# Mutants of an antibody Fv modelled against a YorD domain protein

The target was the bacteriophage SP-beta YorD domain-containing protein from Bacillus.

Target sequence: MIQVYRYDENFIFVEPVPIEEPGEDGKYVIPENCTTIQPPSFIKPMFHPEEQKWSEVATQAEKDEILKQVEKGRVLSPLDELKFQNAQIMVQLAEAQNLIESQSKMIADLLLRLAEGGEA

Starting Fv, numbered sequentially along each chain: VH: EVQLVQSGAEVKKPGASVKVSCKASGYDITYIGLHWVRQAPGQGLEWIGGILLFYDKTYYRRKFQGRVTMTADTSTSTVYMELSSLRSEDTAVYYCARDRSVAFIIFGAIAYWGQGTLVTVSS VL: DVQVTQSPSSLSASVGDRVTITCRSSQSLLDRGGKNYLSWYLHKPGKAPQLLIYDASNRASGVPDRFSGSGSGTDFTLTISSLQPEDFATYYCLQYLMVRYTFGQGTKVEIK

Folding the sequences together gives this model.
């Protein structure tokens, strides 16, 4: 299995596309408007078929706007932050209690599988 | 600072569904991929799938195709994973984790993990 | 899907030992640009996994320099030059070249 990278009619990256099986000759058939060259971590990658490489075509304004939006996380109120911290503690306690109960059952199941023929 | 907080532990019966939430802060979930990974007792880590919201794309491990759905609510900065037709083998700790890449077009290595959610499936 | 196999499945070691763990992929994880899409994780019970190495050889932020990654293509190695008490854990490799990610089965490093 290989993965190729589709671009649109303006050569702008669209998505990765897995190709499960090779063709009859044992070679993978690359679809139209796809390349085997993974784009770098660009904001707006543009493929250049003659050079077989990608370039960044996002303007500085586009880069700055995207970065601003990425950093624009949800801001929690002080009360929400306290609730969040308390919830983390309570979840860890509940997980430990439930895990102890569940692990006893799962260990028994795993031991049964090991006895049946080499389950790890 | 990037933080992922998951919903609490769940106990379910076989055949039911579970929906685990993952609330993100410190970044906009629209632009960076998010993954779901599980670990059953005594087993290794298993990738379930990932979501790229900007392109409205989800990718699932084949064994979960048809049983898993990943969705998001950008207004609450929360991603959900729903697993249906539960079996005892689905008992595991489920993690959400943010992609390391800041590019919203492809997945990178997994970083910034949530605390985990124990889902127990028992009769 | 791409299969990723770790070796050994477990090992016993003492503090100060040099430890090596290998990871073999069913197909190459090297792209045409020379990047290897293989990462390494440390995982302790009750804790979230921790990224150690990305792109085969790059140490993640805050990871001690006793951890190093090497290899290319289908064969990769995680090395811990001098094992510390906090390093007793299970280690996983992960391939992320293909969009459907695959973990290795894990290597448990135990105290001798």
């Amino acid at each position: 299995m290989i993965q190729v990278y589709r671009y649109d009619e303006n050569f702008i990256f669209v998505e990765p596309v897995p190709i499960e099986e090779p063709g009859e000759d044992g070679k993978y058939v690359i679809p139209e408007n796809c390349t085997t060259i993974q784009p770098p971590s660009f904001i707006k990658p543009m493929f250049h078929p003659e050079e077989q490489k990608w370039s960044e075509v996002a303007t500085q304004a586009e880069k700055d706007e995207i970065l601003k939006q990425v950093e624009k996380g949800r801001v929690l109120s002080p009360l929400d932050e306290l609730k969040f911290q308390n919830a983390q503690i309570m979840v860890q306690l509940a997980e430990a209690q439930n895990l102890i109960e569940s692990q006893s059952k799962m260990i028994a199941d795993l031991l049964l599988r090991l006895a049946e023929g080499g389950e790890a | 600072e990037v933080q992922l907080v998951q919903s609490g532990a769940e106990v379910k019966k076989p055949g039911a569904s579970v929906k685990v939430s993952c609330k993100a802060s410190g970044y906009d979930i629209t632009y960076i991929g998010l993954h779901w990974v599980r670990q059953a007792p005594g087993q290794g880590l298993e990738w379930i799938g990932g979501i790229l919201l900007f392109y409205d794309k989800t990718y699932y491990r084949r064994k979960f195709q048809g049983r898993v759905t990943m969705t998001a609510d950008t207004s609450t900065s929360t991603v959900y994973m729903e697993l249906s037709s539960l079996r005892s083998e689905d008992t595991a700790v489920y993690y959400c984790a943010r992609d390391r890449s800041v590019a919203f077009i492809i997945f990178g290595a997994i970083a910034y993990w949530g605390q985990g959610t124990l889902v127990t499936v028992s009769s | 899907d791409v299969q990723v196999t770790q070796s050994p499945s477990s090992l016993s070691a003492s503090v100060g030992d040099r430890v090596t763990i290998t990871c073999r992929s069913s197909q190459s994880l090297l792209d045409r640009g020379g990047k290897n899409y293989l990462s390494w994780y440390l995982h302790k019970p009750g804790k979230a996994p921790q990224l150690l190495i990305y792109d085969a050889s790059n140490r993640a932020s805050g990871v001690p320099d006793r951890f190093s990654g090497s290899g290319s293509g289908t064969d990769f190695t995680l090395t811990i030059s001098s094992l510390q008490p906090e390093d007793f854990a299970t280690y996983y490799c992960l391939q992320y070249l293909m969009v459907r990610y695959t973990f290795g089965q894990g290597t448990k490093v135990e105290i001798k």

All structures and effects on binding are computed estimates, and none was measured.

(1) The first mutant, VH I105F, replaced a CDR-H3 isoleucine that rested against target F13 and P45. Its predicted effect on binding was about neutral, and the starting design remained the current lead. In a shifted pose, the phenylalanine kept target F13 and exchanged P45 for S41, while VH I106 lost touch with target F13. The larger side chain apparently redistributed the packing without improving it.

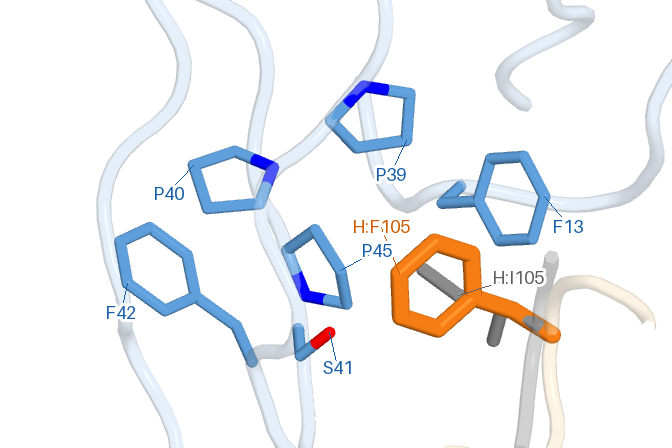
VH I105F beside target F13, S41 and P45, with the old side chain in gray, the new one in orange and target residues in blue. These views use one predicted model apiece and draw its polar contacts as dashes; only those that persist from model to model count as bonds in the text.

(2) VL V99I lengthened a CDR-L3 valine that lay against target P16 and P18 and hydrogen-bonded through its backbone to target Q3. The mutant was predicted to bind about as tightly as the current lead and was set aside. The pose moved but these contacts persisted, suggesting that valine already covered the prolines adequately.

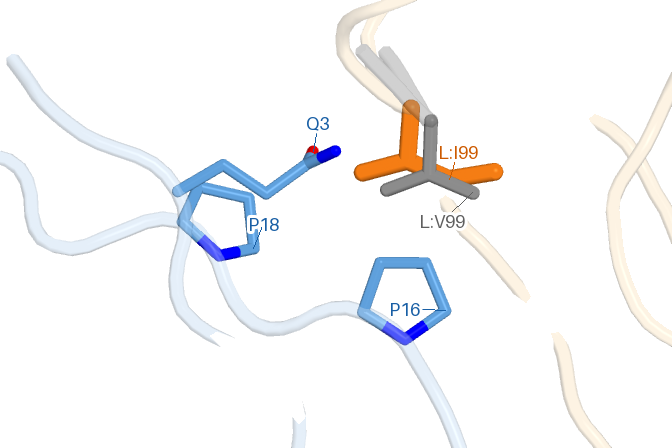
VL V99I with target Q3, P16 and P18, the old binder superimposed on the new pose.

(3) VH Y55R replaced a CDR-H2 tyrosine that only grazed target V14. The mutation left the Fv a stronger predicted binder, and this mutant became the current lead. In an altered pose, the arginine lay against target F13 and hydrogen-bonded to its backbone. A long, flexible hydrogen-bond donor could probably reach a main-chain carbonyl that the rigid ring could not.

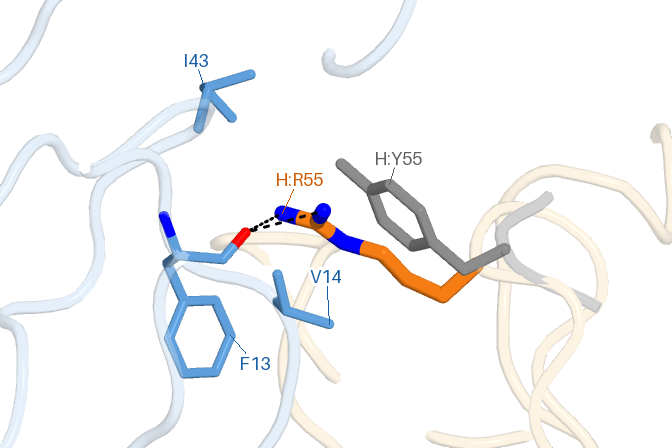
VH Y55R with target F13, V14 and I43, the old binder superimposed on the new pose.

(4) VH K57R changed a CDR-H2 lysine that lay along target E15 and formed a salt bridge with it. Modelled binding was essentially unchanged, and the current lead was retained. Arginine preserved both interactions but also came near the positive charge of target R6, which may have offset any advantage.

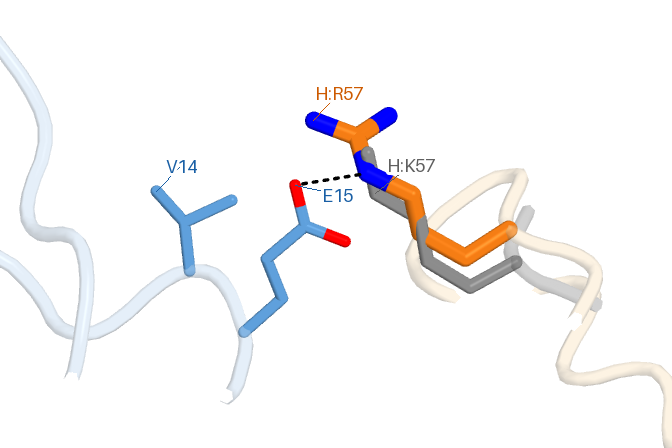
VH K57R beside target V14 and E15.

(5) VH K57R/VL M98Y combined the same change at the lysine paired with target E15 and a mutation of the CDR-L3 methionine touching target M1 and Q3. Predicted affinity rose, and both mutations entered the current lead. Each new residue kept its predecessor's partners, and VH Y31 gained contact with target E65. Because VH K57R alone had been neutral, the tyrosine was the likelier source of the gain, perhaps by presenting a broader surface to the target's N-terminus.

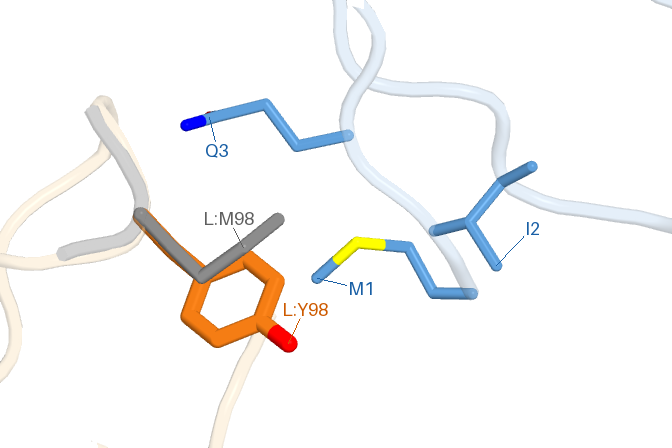
VL M98Y beside target M1, I2 and Q3.

(6) VH I105L altered the branching of the isoleucine, which now contacted target F13, F42 and P45. The computed effect on binding was roughly neutral, so isoleucine was kept. With the pose shifted, leucine met target F13 and S41, VL R32 gained target I37, and VH Y31 lost target E65. These exchanges may have cancelled out.

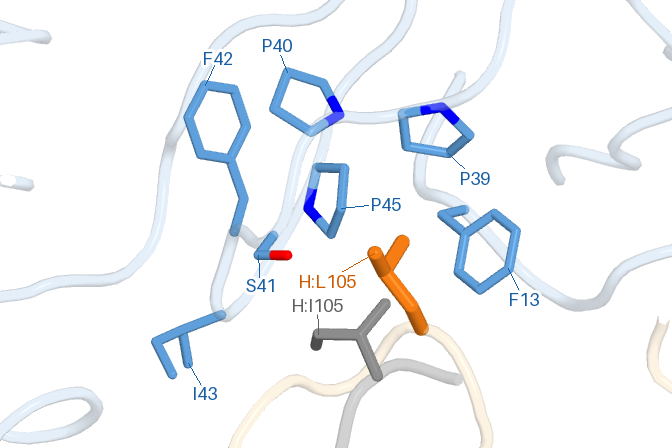
VH I105L among target residues including F13, S41, F42 and P45.

(7) VL Y98L removed the ring lying against target M1 and Q3. The resulting Fv was predicted to bind more loosely than the current lead and was dropped. Leucine reached the same residues, but the pose moved, with VH Y59 gaining target P16 and VH Y31 losing target E65. Taken with the methionine result, this suggested that a flat aromatic face suited the site better than an aliphatic chain.

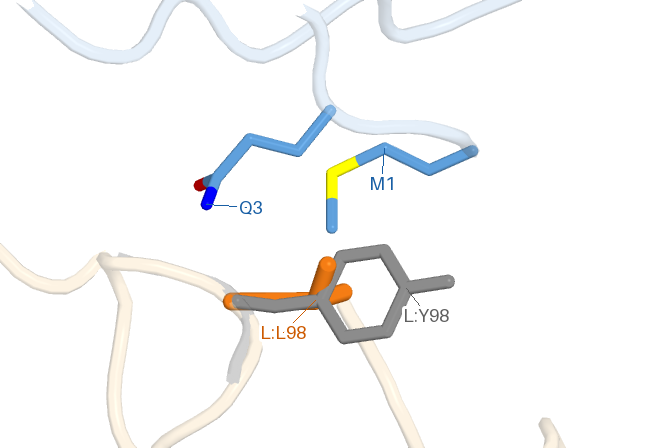
VL Y98L with target M1 and Q3, the old binder superimposed on the new pose.

(8) VH I32Y replaced a CDR-H1 isoleucine that sat against Q69 and V70 of a target helix. It made the Fv a stronger predicted binder and was carried into the current lead. The tyrosine itself only brushed target V70, but the pose changed. VH Y27 formed a main-chain hydrogen bond with target G73, VH Y31 met target V70, and the VL D1 backbone bonded to target E20. Contacts from VH D28, Y31 and I106 to target Q69, E65 and F13, respectively, were lost. The benefit probably came from this reseating rather than from the ring's own contact.

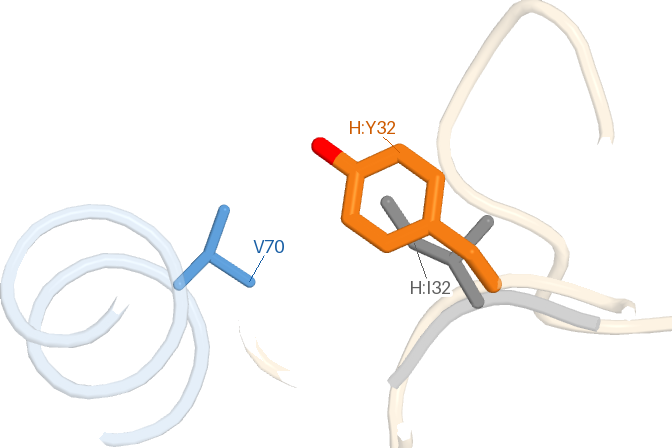
VH I32Y with target V70, the old binder superimposed on the new pose.

(9) VH D28Q/VL Q27I changed a CDR-H1 aspartate at the fringe of target Q69 and G73, and a CDR-L1 glutamine hydrogen-bonded to the backbone of target M1. The pair left predicted binding about the same and was not adopted. VH Q28 stayed peripheral, while VL I27 gave up the hydrogen bond and only skimmed target M1. That bond seemed dispensable, unless the two mutations compensated for each other.

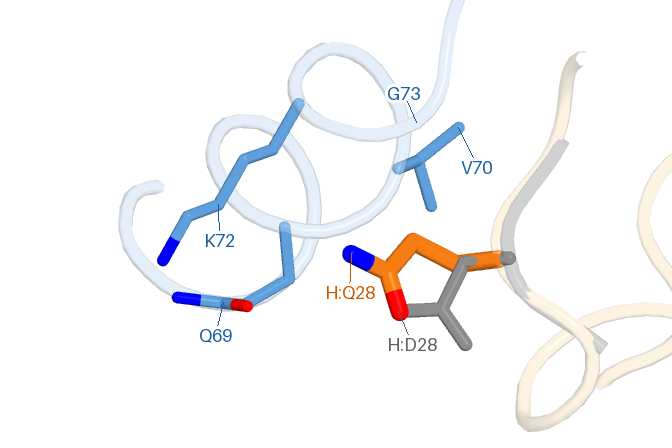
VH D28Q beside target Q69, V70, K72 and G73.

(10) VL Y98F removed the hydroxyl from the tyrosine contacting target M1 and Q3. Predicted affinity was on a par with the current lead, which kept its tyrosine. Phenylalanine covered target M1, I2 and Q3, supporting the inference that the ring mattered more than the hydroxyl.

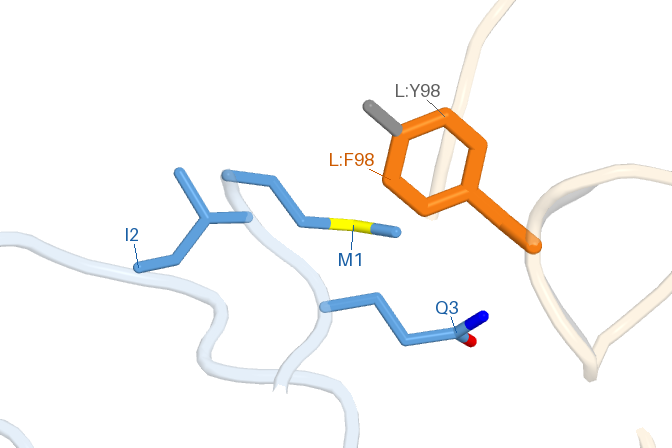
VL Y98F with target M1, I2 and Q3, the old binder superimposed on the new pose.

(11) VH D28N/R55W altered the aspartate near target Q69 and G73, along with the arginine that lay against target F13 and bonded to the backbone of target F13 and I43. The predicted effect on binding was strongly detrimental, and neither mutation was kept. In a shifted pose, the asparagine bonded to the backbone of target Q69, but the tryptophan scarcely reached target I43, and VH I105 lost target S41. Loss of the arginine's hydrogen bonds was a plausible cause, although this mutant did not separate the two changes.

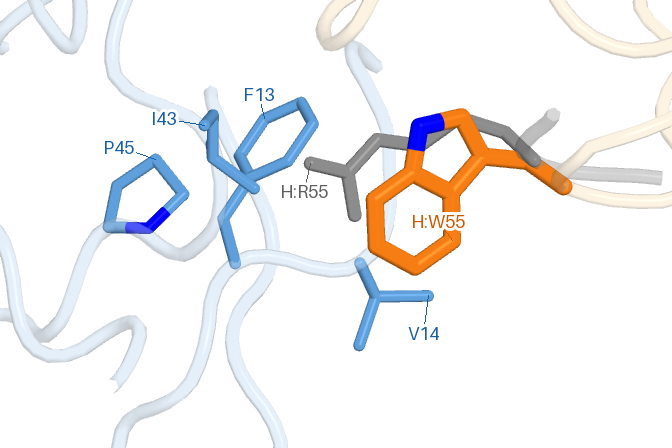
VH R55W beside target F13, V14, I43 and P45.

(12) VH D28T/VL L97T changed the same peripheral aspartate and a CDR-L3 leucine whose backbone bonded to target Q3. The mutant was modelled as a looser binder than the current lead and was discarded. VH T28 bonded to the backbone of target Q69, and VL T97 kept the bond to target Q3. VL Q27 and R32 gained contacts with target M1 and T36, whereas VL D1 and Y37 lost hydrogen bonds to target E20 and Q38. The losses may have outweighed the gains, but neither mutation could be singled out.

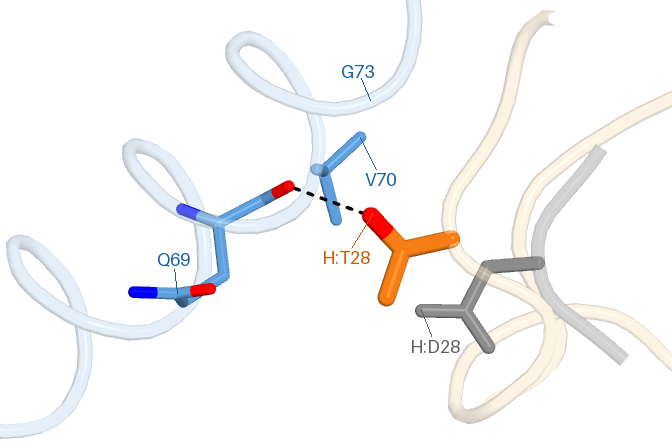
VH D28T beside target Q69, V70 and G73.

(13) VH R57E reversed the charge of the arginine that formed a salt bridge with target E15 close to target R6. It left the Fv a far weaker predicted binder, and arginine was retained. The complex could not be modelled reliably, so the new contacts were unknown. Since lysine and arginine had performed alike, the likely cause was replacing attraction to target E15 with repulsion.

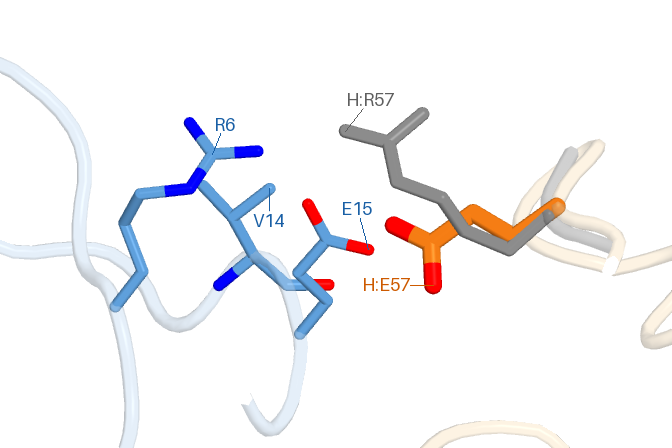
VH R57E with target R6, V14 and E15, the mutant superimposed on the earlier design's pose.

(14) VH I105M put an unbranched chain in place of the isoleucine, then in contact with target F13, S41 and P45. The mutation weakened predicted binding and was not kept. Methionine still reached target F13 and P45, and VL R32 gained target I37, but VH Y27, Y31 and R55 lost interactions with target G73, I66 and F13, respectively. Isoleucine, leucine and phenylalanine, being less flexible, may have braced the loop better.

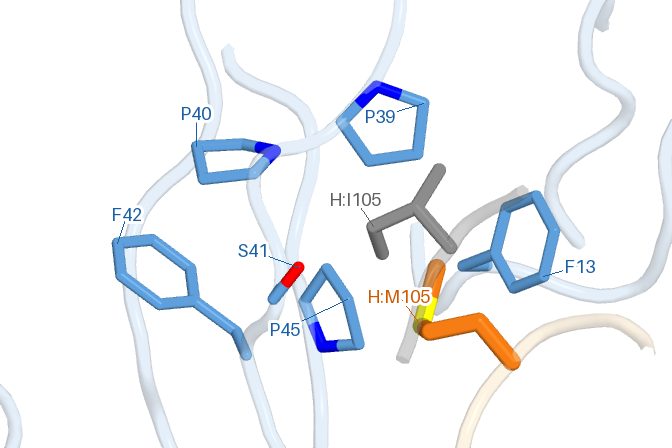
VH I105M among target residues including F13, S41 and P45.

(15) VH R55W, this time alone, replaced the arginine that touched target F13 and bonded to the main chain at target F13 and I43. Predicted affinity fell sharply, and the current lead stood. The tryptophan found no lasting partner and the pose moved. VH R57 traded its salt bridge with target E15 for contacts with target V14, and VH Y27 lost its bond to target G73. This mutation was thus enough to account for the loss in mutant 11, probably because a bulky ring could not reproduce the arginine's hydrogen bonds.

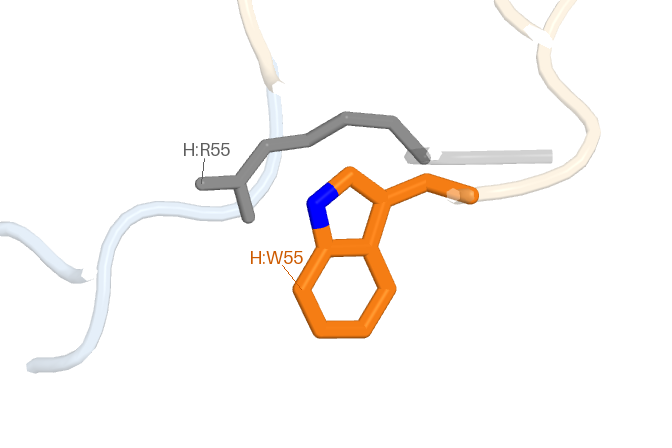
VH R55W with the old binder superimposed on the new pose and no target residue near enough to be drawn.

(16) VH F107N replaced a CDR-H3 phenylalanine that had no consistent contact with the target. The predicted effect on binding was favorable, and the mutant became the current lead. The asparagine made only glancing contact with target Q38. However, VH F104 gained target F42, VH Y59 gained target P16, and a VH R55 hydrogen bond moved from the backbone of target F13 to that of F42, while VH I105 lost target S41 and P45. Removing an unengaged ring may have let the loops settle differently, though the contacts gave no firm explanation.

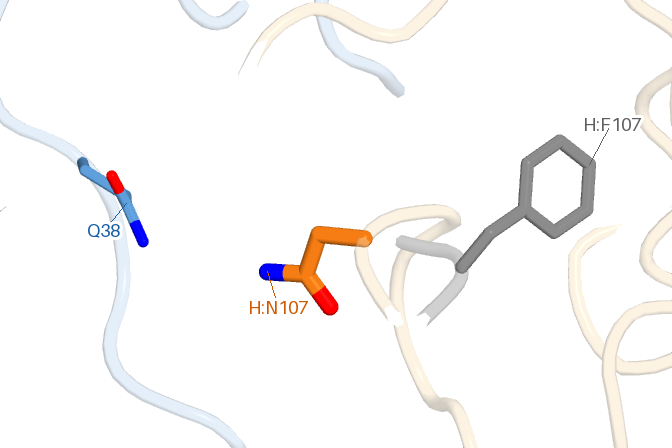
VH F107N with target Q38, the old binder superimposed on the new pose.

(17) VH Y59L/VL L97Q changed a CDR-H2 tyrosine that hydrogen-bonded to target E15 and rested on target P16, and the leucine whose backbone bonded to target Q3. The mutant was predicted to bind far more loosely than the current lead and was rejected. VH L59 no longer engaged the target, while VL Q97 kept its backbone bond and added a hydrogen bond to target Q38, which VL Y37 lost. The shifted pose gained contacts around target Q69 and G73 but separated VH Y31 from target V70 and VH I105 from target Y5. Either mutation could have been responsible, since one removed direct contacts and the other again made VL position 97 polar.

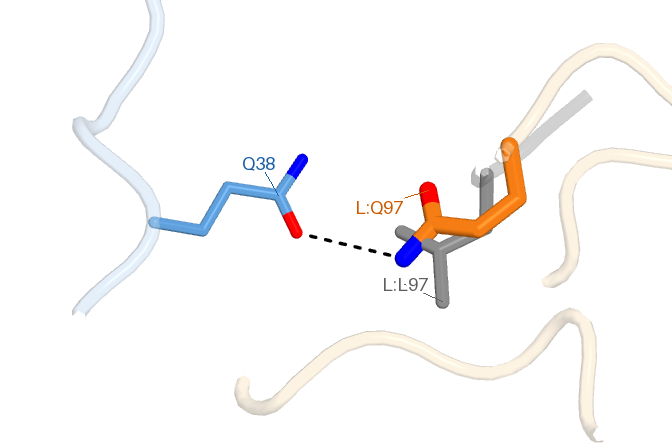
VL L97Q beside target Q38.

The best design overall was mutant 16, which carried VH I32Y/Y55R/K57R/F107N and VL M98Y. It was predicted to bind far better than the starting Fv, and its interface was modelled with confidence.

Final Fv: VH: EVQLVQSGAEVKKPGASVKVSCKASGYDITYYGLHWVRQAPGQGLEWIGGILLFRDRTYYRRKFQGRVTMTADTSTSTVYMELSSLRSEDTAVYYCARDRSVAFIINGAIAYWGQGTLVTVSS VL: DVQVTQSPSSLSASVGDRVTITCRSSQSLLDRGGKNYLSWYLHKPGKAPQLLIYDASNRASGVPDRFSGSGSGTDFTLTISSLQPEDFATYYCLQYLYVRYTFGQGTKVEIK

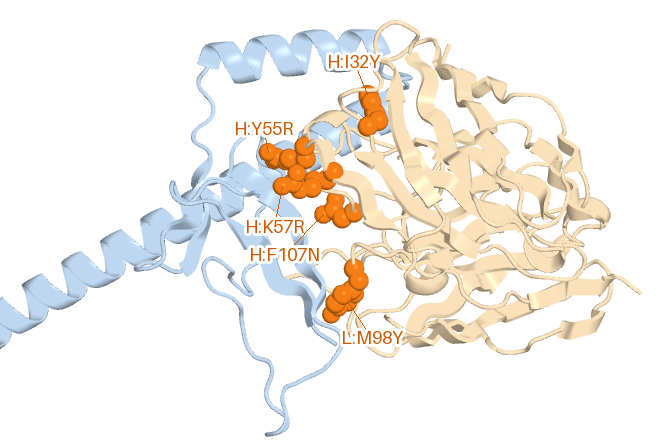
The final complex, with the target in pale blue, the binder in pale orange and side chains that differ from the start as orange spheres.

Against this target, the predictions favored polar anchors in CDR-H2: arginine at VH 55 to bond to the target backbone, and lysine or arginine at VH 57 to pair with target E15. VH Y59 also engaged target E15 and P16, while VH R62 and VL R100, neither of which was varied, formed salt bridges with target E20.

For packing, the predictions favored an aromatic ring at VL 98 against target M1 to Q3, valine or isoleucine at VL 99 over target P16 and P18, and a branched or aromatic hydrophobic residue at VH 105 against target F13. The backbones of VL 97 and 99 held target Q3, and VH Y31, F54, V102 and F104 covered the target helix around I66 and V70. Tyrosine at VH 32 and asparagine at VH 107 were preferred despite little direct contact, probably through their effects on neighboring residues.

The predictions disfavored aromatic residues at VH 55, a negative charge at VH 57, methionine at VH 105 and leucine at VL 98. Polar residues at VL 97 and loss of VH Y59 also looked unfavorable, although both were tested only alongside a second mutation.